The target is a phosphotyrosine protein phosphatase I domain-containing protein from Mycobacteriales.

Target sequence: MRILFVCTGNICRSPTAERLADAHAISGLHTESAGIHAVVGHPIETTAAAVLESMGADSKNFSARRFVPAMAKDADLILTMTLEQRASVLSQAPMALRKTFTLTEAASLVESGARTVPELSAARPRIRVPAADILDPIGGDAEVFKATANAIAGSLSTLLSGLAI

Starting minibinder sequence: SKKKYVRKEKKIWEAMVEAAKKDPELPKDFKDYVQSTLEGLEIFDGMEEDEIDEDELEIFKKWLEKGEEKYPKLLKKVEKKVKHVILAQ

The predicted pose of the binder on its target:
Amino acid sequence: MRILFVCTGNICRSPTAERLADAHAISGLHTESAGIHAVVGHPIETTAAAVLESMGADSKNFSARRFVPAMAKDADLILTMTLEQRASVLSQAPMALRKTFTLTEAASLVESGARTVPELSAARPRIRVPAADILDPIGGDAEVFKATANAIAGSLSTLLSGLAI
Amino acid sequence: SKKKYVRKEKKIWEAMVEAAKKDPELPKDFKDYVQSTLEGLEIFDGMEEDEIDEDELEIFKKWLEKGEEKYPKLLKKVEKKVKHVILAQ
Repeated sequence: MRILFVCTGNICRSPTAERLADAHAISGLHTESAGIHAVVGHPIETTAAAVLESMGADSKNFSARRFVPAMAKDADLILTMTLEQRASVLSQAPMALRKTFTLTEAASLVESGARTVPELSAARPRIRVPAADILDPIGGDAEVFKATANAIAGSLSTLLSGLAI
Repeated sequence: SKKKYVRKEKKIWEAMVEAAKKDPELPKDFKDYVQSTLEGLEIFDGMEEDEIDEDELEIFKKWLEKGEEKYPKLLKKVEKKVKHVILAQ
């Protein structure tokens, strides 16, 4: 299974999600990330990288890249940090409609019993309370970066515990 | 209804895809756009009325708007070839 994590810059949130998911060391899971308005070529942001390393994941050998429709075609599951980013992905790649969710949505759907991407898609219209967006830590202090990374880690732990890979 | 809109658009874009296939002069990126439009409509057509999320349909309409901005002349060229299908809807 290939999961594509998407945020805006591809230097904080989506690289954190990619590297934390990779650290779960799940057989058959491949993770990548991209940005709607990526800081192309940039490594993981310094504070985000330090937090990621403190959580036992590798921050090295990363280069930010812009989201393009071909990435959506290649992915089995697309996970964005916000609903606005989901809308941006789908406005560029309408064929990804049934495989694009926010990370917190997908975790909530798995927690409710969905296990496969088709099951996530079928269950999504039944969400009565929108799952919270994972907000951009840029401009905040180290505590904001830690809170963001912890929110990502929590949602990933829930998602990957139930998702059929 | 949302389902009626989707069915109407799907018939038009099926004809658009077929017309675009017959024209070897059309650029690959435009042919990909036309094909992706049909694929998106096929997803919505597989849904029941209450499964079609209004916000998702609005995002799809933005995809159509961006296509009109990017390929206005190519769309008109192909639309002329399928005018009878468009007018029947």

All structures and outcomes here are computed predictions, and none has been confirmed by experiment.

Tighter or looser binding after the binder mutation F60S? Far looser, the prediction says. In helix 3, F60 rests against the target's P94, whereas the serine design cannot be placed on the target with confidence. A small polar side chain probably cannot replace an aromatic ring lying against proline. The starting design remains the reference, the best so far, on which each new design is built and against which it is judged.

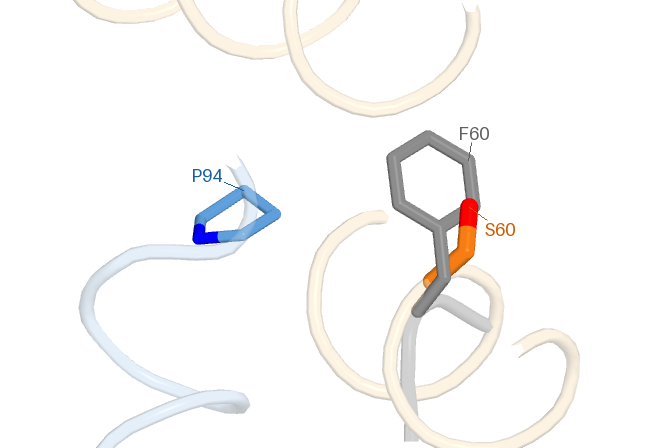
F60S near target P94, with the variant laid onto the earlier pose, the old side chain gray, the new one orange and the target residue blue. Throughout, dashed lines are the polar contacts of just the one model drawn; a bond that most other predictions lack is treated as absent in the text.

Is S36D best labelled beneficial, detrimental or neutral? Beneficial, as modelled. S36, in helix 2, only grazes the target's P94 and M95. Aspartate sits against M95 and forms a salt bridge with target K73, and giving that lysine an acidic partner likely explains the gain. This design becomes the reference.

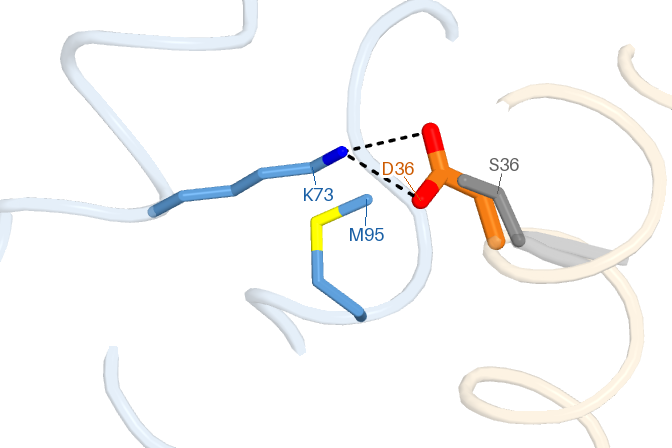
S36D with target residues K73 and M95.

In what direction, if any, would V85L move binding? Predicted binding stays about where it is. Neither valine nor leucine at this helix 4 position keeps up any contact with the target, so the extra carbon presumably has little to act on. V85 is kept.

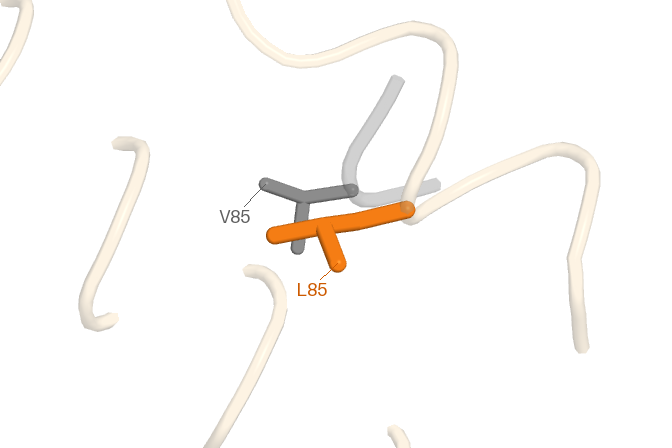
V85L, with the old binder laid onto the new pose and no target residue near enough to draw.

What is the predicted effect of E51Q on binding? Neutral. Loop residue E51 just brushes the target's R126, and the uncharged glutamine has no lasting contact. So marginal an interaction seems cheap to lose, and the reference is unchanged.

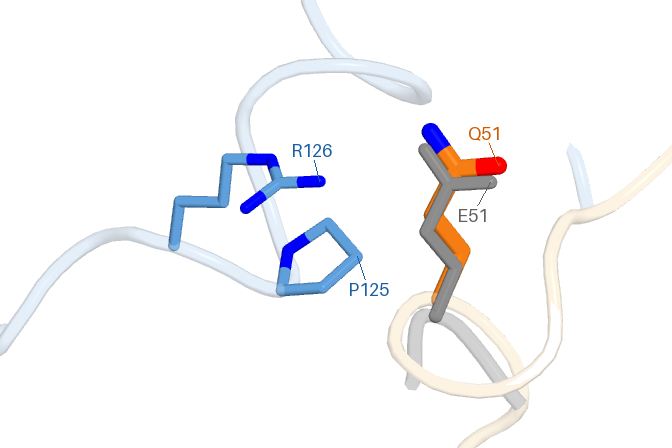
E51Q with target residues P125 and R126.

True or false: D36A would boost the binder's affinity? False; predicted affinity goes down. Alanine gives up the salt bridge to target K73 and the packing against M95, and merely skims the target's P94 and M95. The binder's M47 gains a contact with target R98, apparently too little to make up for leaving the lysine unpaired. D36 stays.

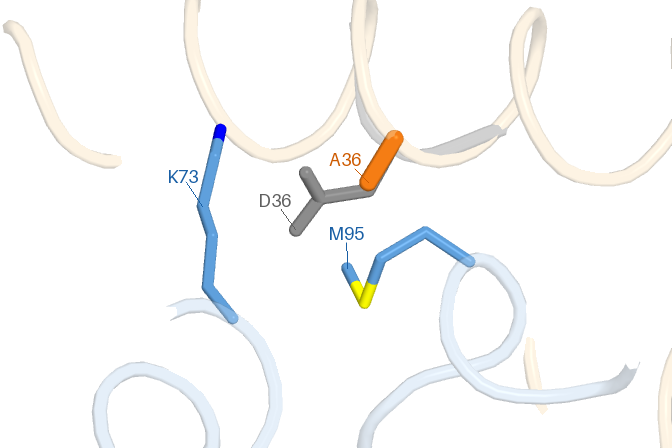
D36A with target residues K73 and M95.

Does E56D make binding tighter or looser? Tighter, by the prediction. In helix 3, glutamate and aspartate alike form salt bridges with the target's R86 and R124 and lie against its L97, so these contacts alone do not explain the gain. Elsewhere, binder M47 settles against target L97 and binder D50 pairs with target R126, while binder D53 forms the salt bridge to R124 also seen in the starting design. The shorter acid may seat the neighboring loop better. E56D joins S36D in the reference.

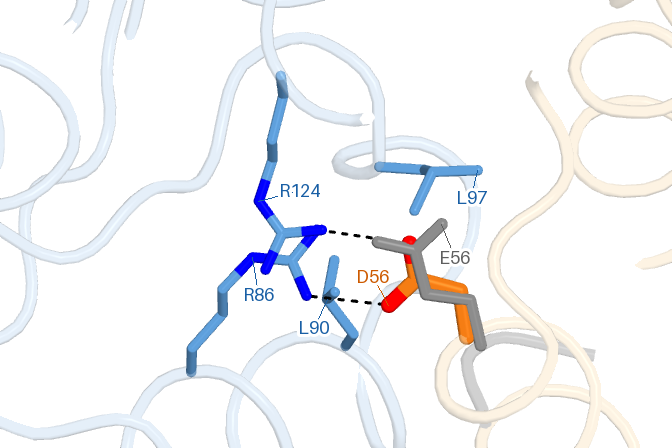
E56D with target residues R86, L90, L97 and R124.

Which label fits I59V: beneficial, detrimental or neutral? Neutral, as computed. Valine is smaller than isoleucine but also branches at the beta carbon, and from helix 3 it reaches the same target residues, A87, L90 and S91. The salt bridge from binder D50 to target R126 disappears at no evident cost. The reference keeps I59.

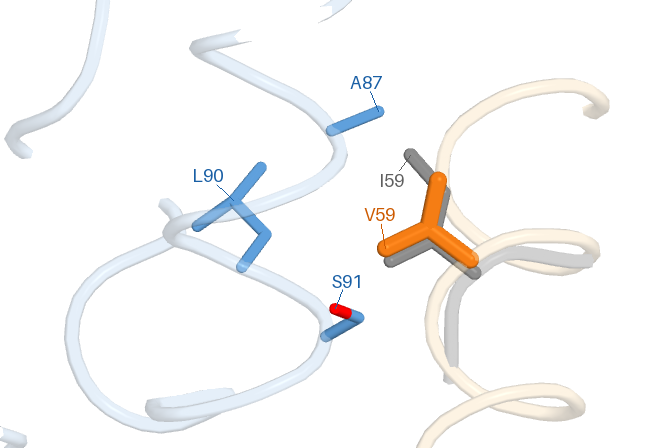
I59V with target residues A87, L90 and S91.

Which way, if any, would D36N move binding? Downward, in the prediction. Asparagine has nearly the shape of aspartate and still lies against target M95, but the salt bridge to target K73 becomes a hydrogen bond. This close comparison suggests that the lysine is better served by a charged partner than by a neutral one. The mutation is dropped.

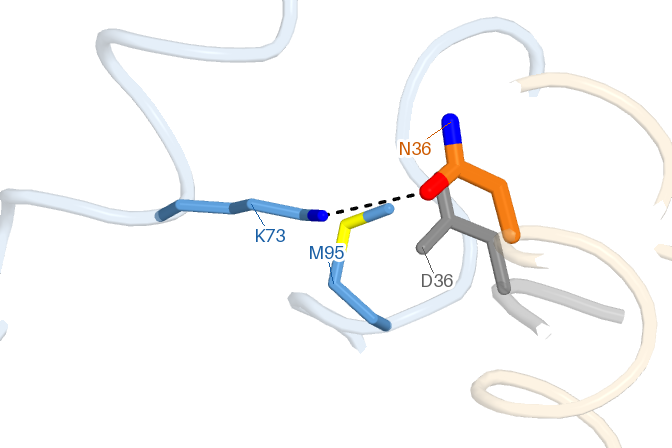
D36N with target residues K73 and M95.

What effect is D50K expected to have on binding? Neutral. Reversing this loop charge removes the salt bridge to target R126, and the lysine finds no stable partner. That bridge appears to contribute little, perhaps because it is exposed to water. The reference stands.

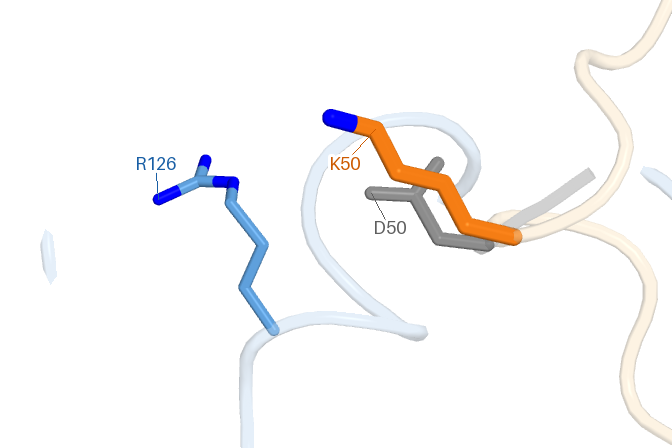
D50K with target residue R126.

True or false: E48D would raise affinity? False; computed affinity stays about level. E48, in the same loop, has only a glancing contact with target R126, and the shorter aspartate has no persistent one. Binder D50 also loses its bridge to R126, another sign that this arginine is dispensable. E48 is retained.

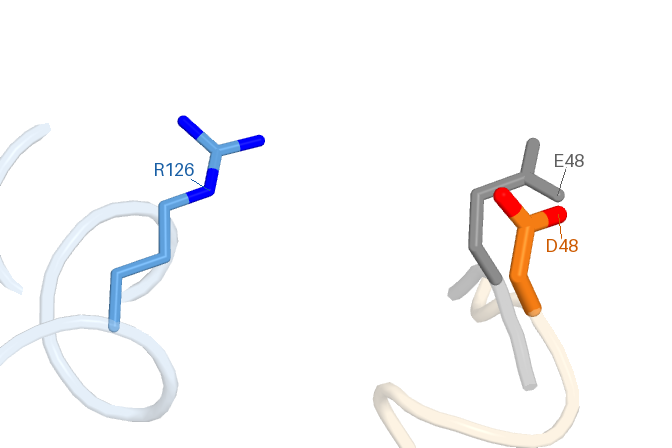
E48D with target residue R126.

Tighter or looser binding after I59L? Looser, as modelled. Leucine still meets the target's A87 and L90 but loses S91, which both isoleucine and valine touch. Since leucine and isoleucine are the same size, shape is the likely cause, with branching next to the backbone fitting this patch better. I59 stays in the reference.

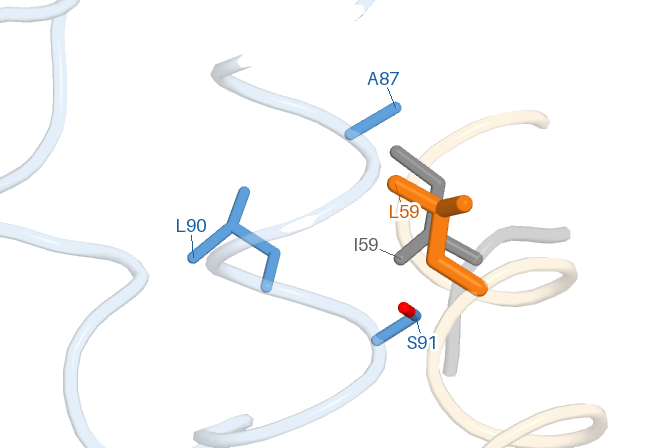
I59L with target residues A87, L90 and S91.

Would D53Y count as beneficial, detrimental or neutral? Detrimental, according to the prediction. Loop residue D53 forms a salt bridge with target R124. Tyrosine instead lies against the target's R124 and P125 and hydrogen-bonds to their backbone, while binder I43 loses touch with target M95. The new contacts seem not to repay the lost charge pairing and packing, so D53 is kept.

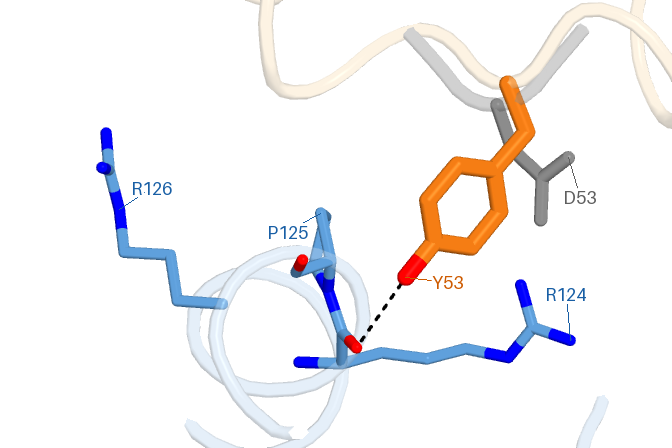
D53Y with target residues R124, P125 and R126.

In what direction, if any, would D36Y shift binding? None to speak of; predicted binding holds steady. The aspartate's salt bridge goes, but the tyrosine ring spreads over the target's P69, K73 and M95, and binder E39 takes over the bridge to K73. The broader packing, the substitute acid or both may explain why tyrosine is tolerated where alanine and asparagine are not. With no clear gain, the reference keeps D36.

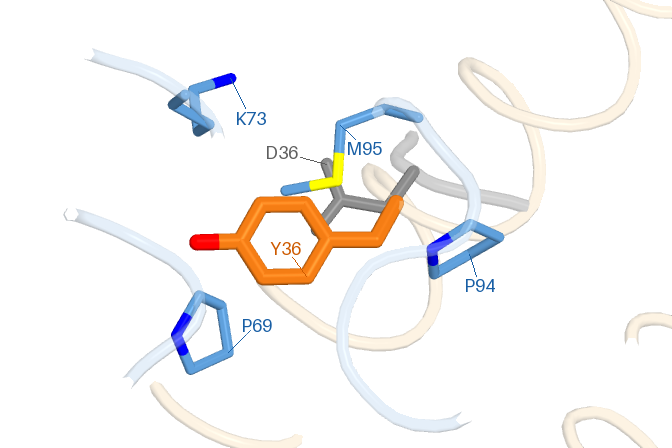
D36Y with target residues P69, K73, P94 and M95.

What verdict describes the modelled effect of D50E on binding? Neutral. The longer loop residue keeps its charge but loses the salt bridge to target R126 and only brushes target P125. As with lysine here, the bridge seems hardly missed. The mutation is not carried forward.

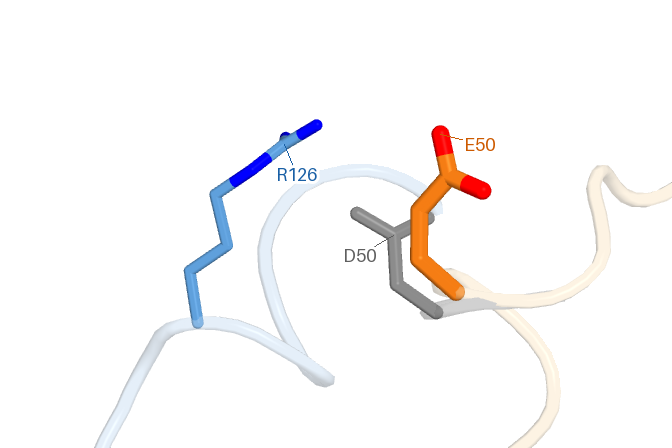
D50E with target residue R126.

True or false: W63H would boost affinity for the target? True; predicted affinity goes up by a wide margin. In helix 3, W63 leans on the target's Q92 and P94. Histidine keeps P94, trades Q92 for target S91 and hydrogen-bonds to that serine's backbone, and binder K66 now packs against S91 too. The smaller, more polar ring plausibly allows a closer fit while satisfying a backbone group. This design becomes the reference.

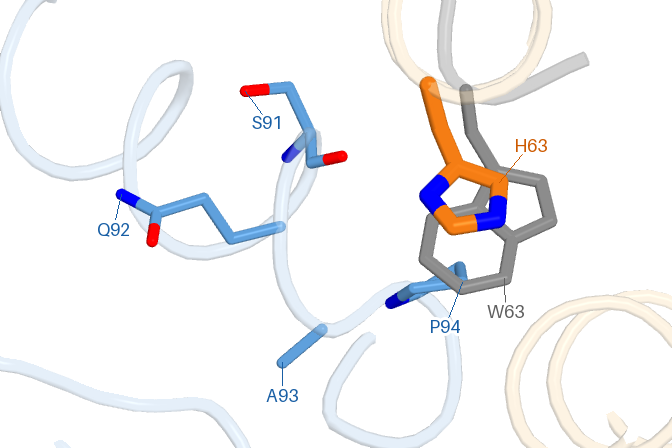
W63H with target residues S91, Q92, A93 and P94.

Which design is best overall? The one carrying S36D, E56D and W63H, which has a confidently modelled interface and is predicted to bind far better than the start.

Its sequence: SKKKYVRKEKKIWEAMVEAAKKDPELPKDFKDYVQDTLEGLEIFDGMEEDEIDEDDLEIFKKHLEKGEEKYPKLLKKVEKKVKHVILAQ

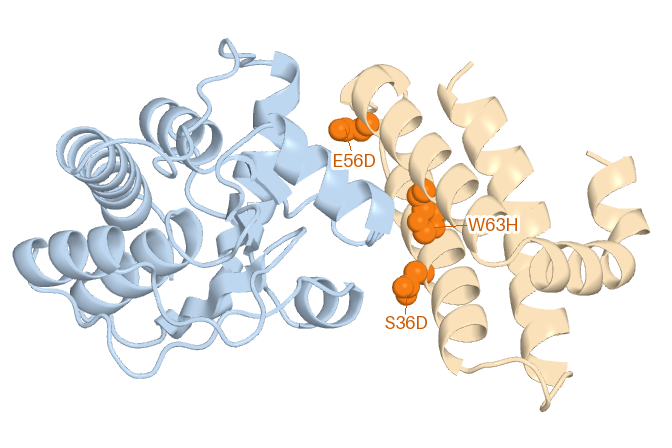
The whole final complex, with the target pale blue, the binder pale orange and the side chains changed by S36D, E56D and W63H as orange spheres.

What does this target want from a binder? The predictions favor close packing along the target's stretch from A87 to R98. Binder I43 and F44 lay hydrophobic side chains on target L97, with I43 also reaching M95 and R98. Helix 3 does best with a beta-branched isoleucine or valine at 59, phenylalanine at 60 against target P94, and histidine at 63 bonding to the backbone of target S91, a residue that binder K62 and K66 also touch.

Around this packing, the predictions favor acids facing the target's basic residues: binder D36 for K73, D53 for R124, and aspartate over glutamate at 56 for R86 and R124. Tyrosine is an acceptable alternative at 36. Binder E51 pairs with target R98 in the final design, although the mutations tried earlier at 48, 50, 51 and 85 make little difference, and reaching target R126 appears optional. The choices to avoid in the binder are alanine, asparagine or serine at 36, tyrosine at 53, leucine at 59 and, above all, serine at 60 or a return to the bulky tryptophan at 63.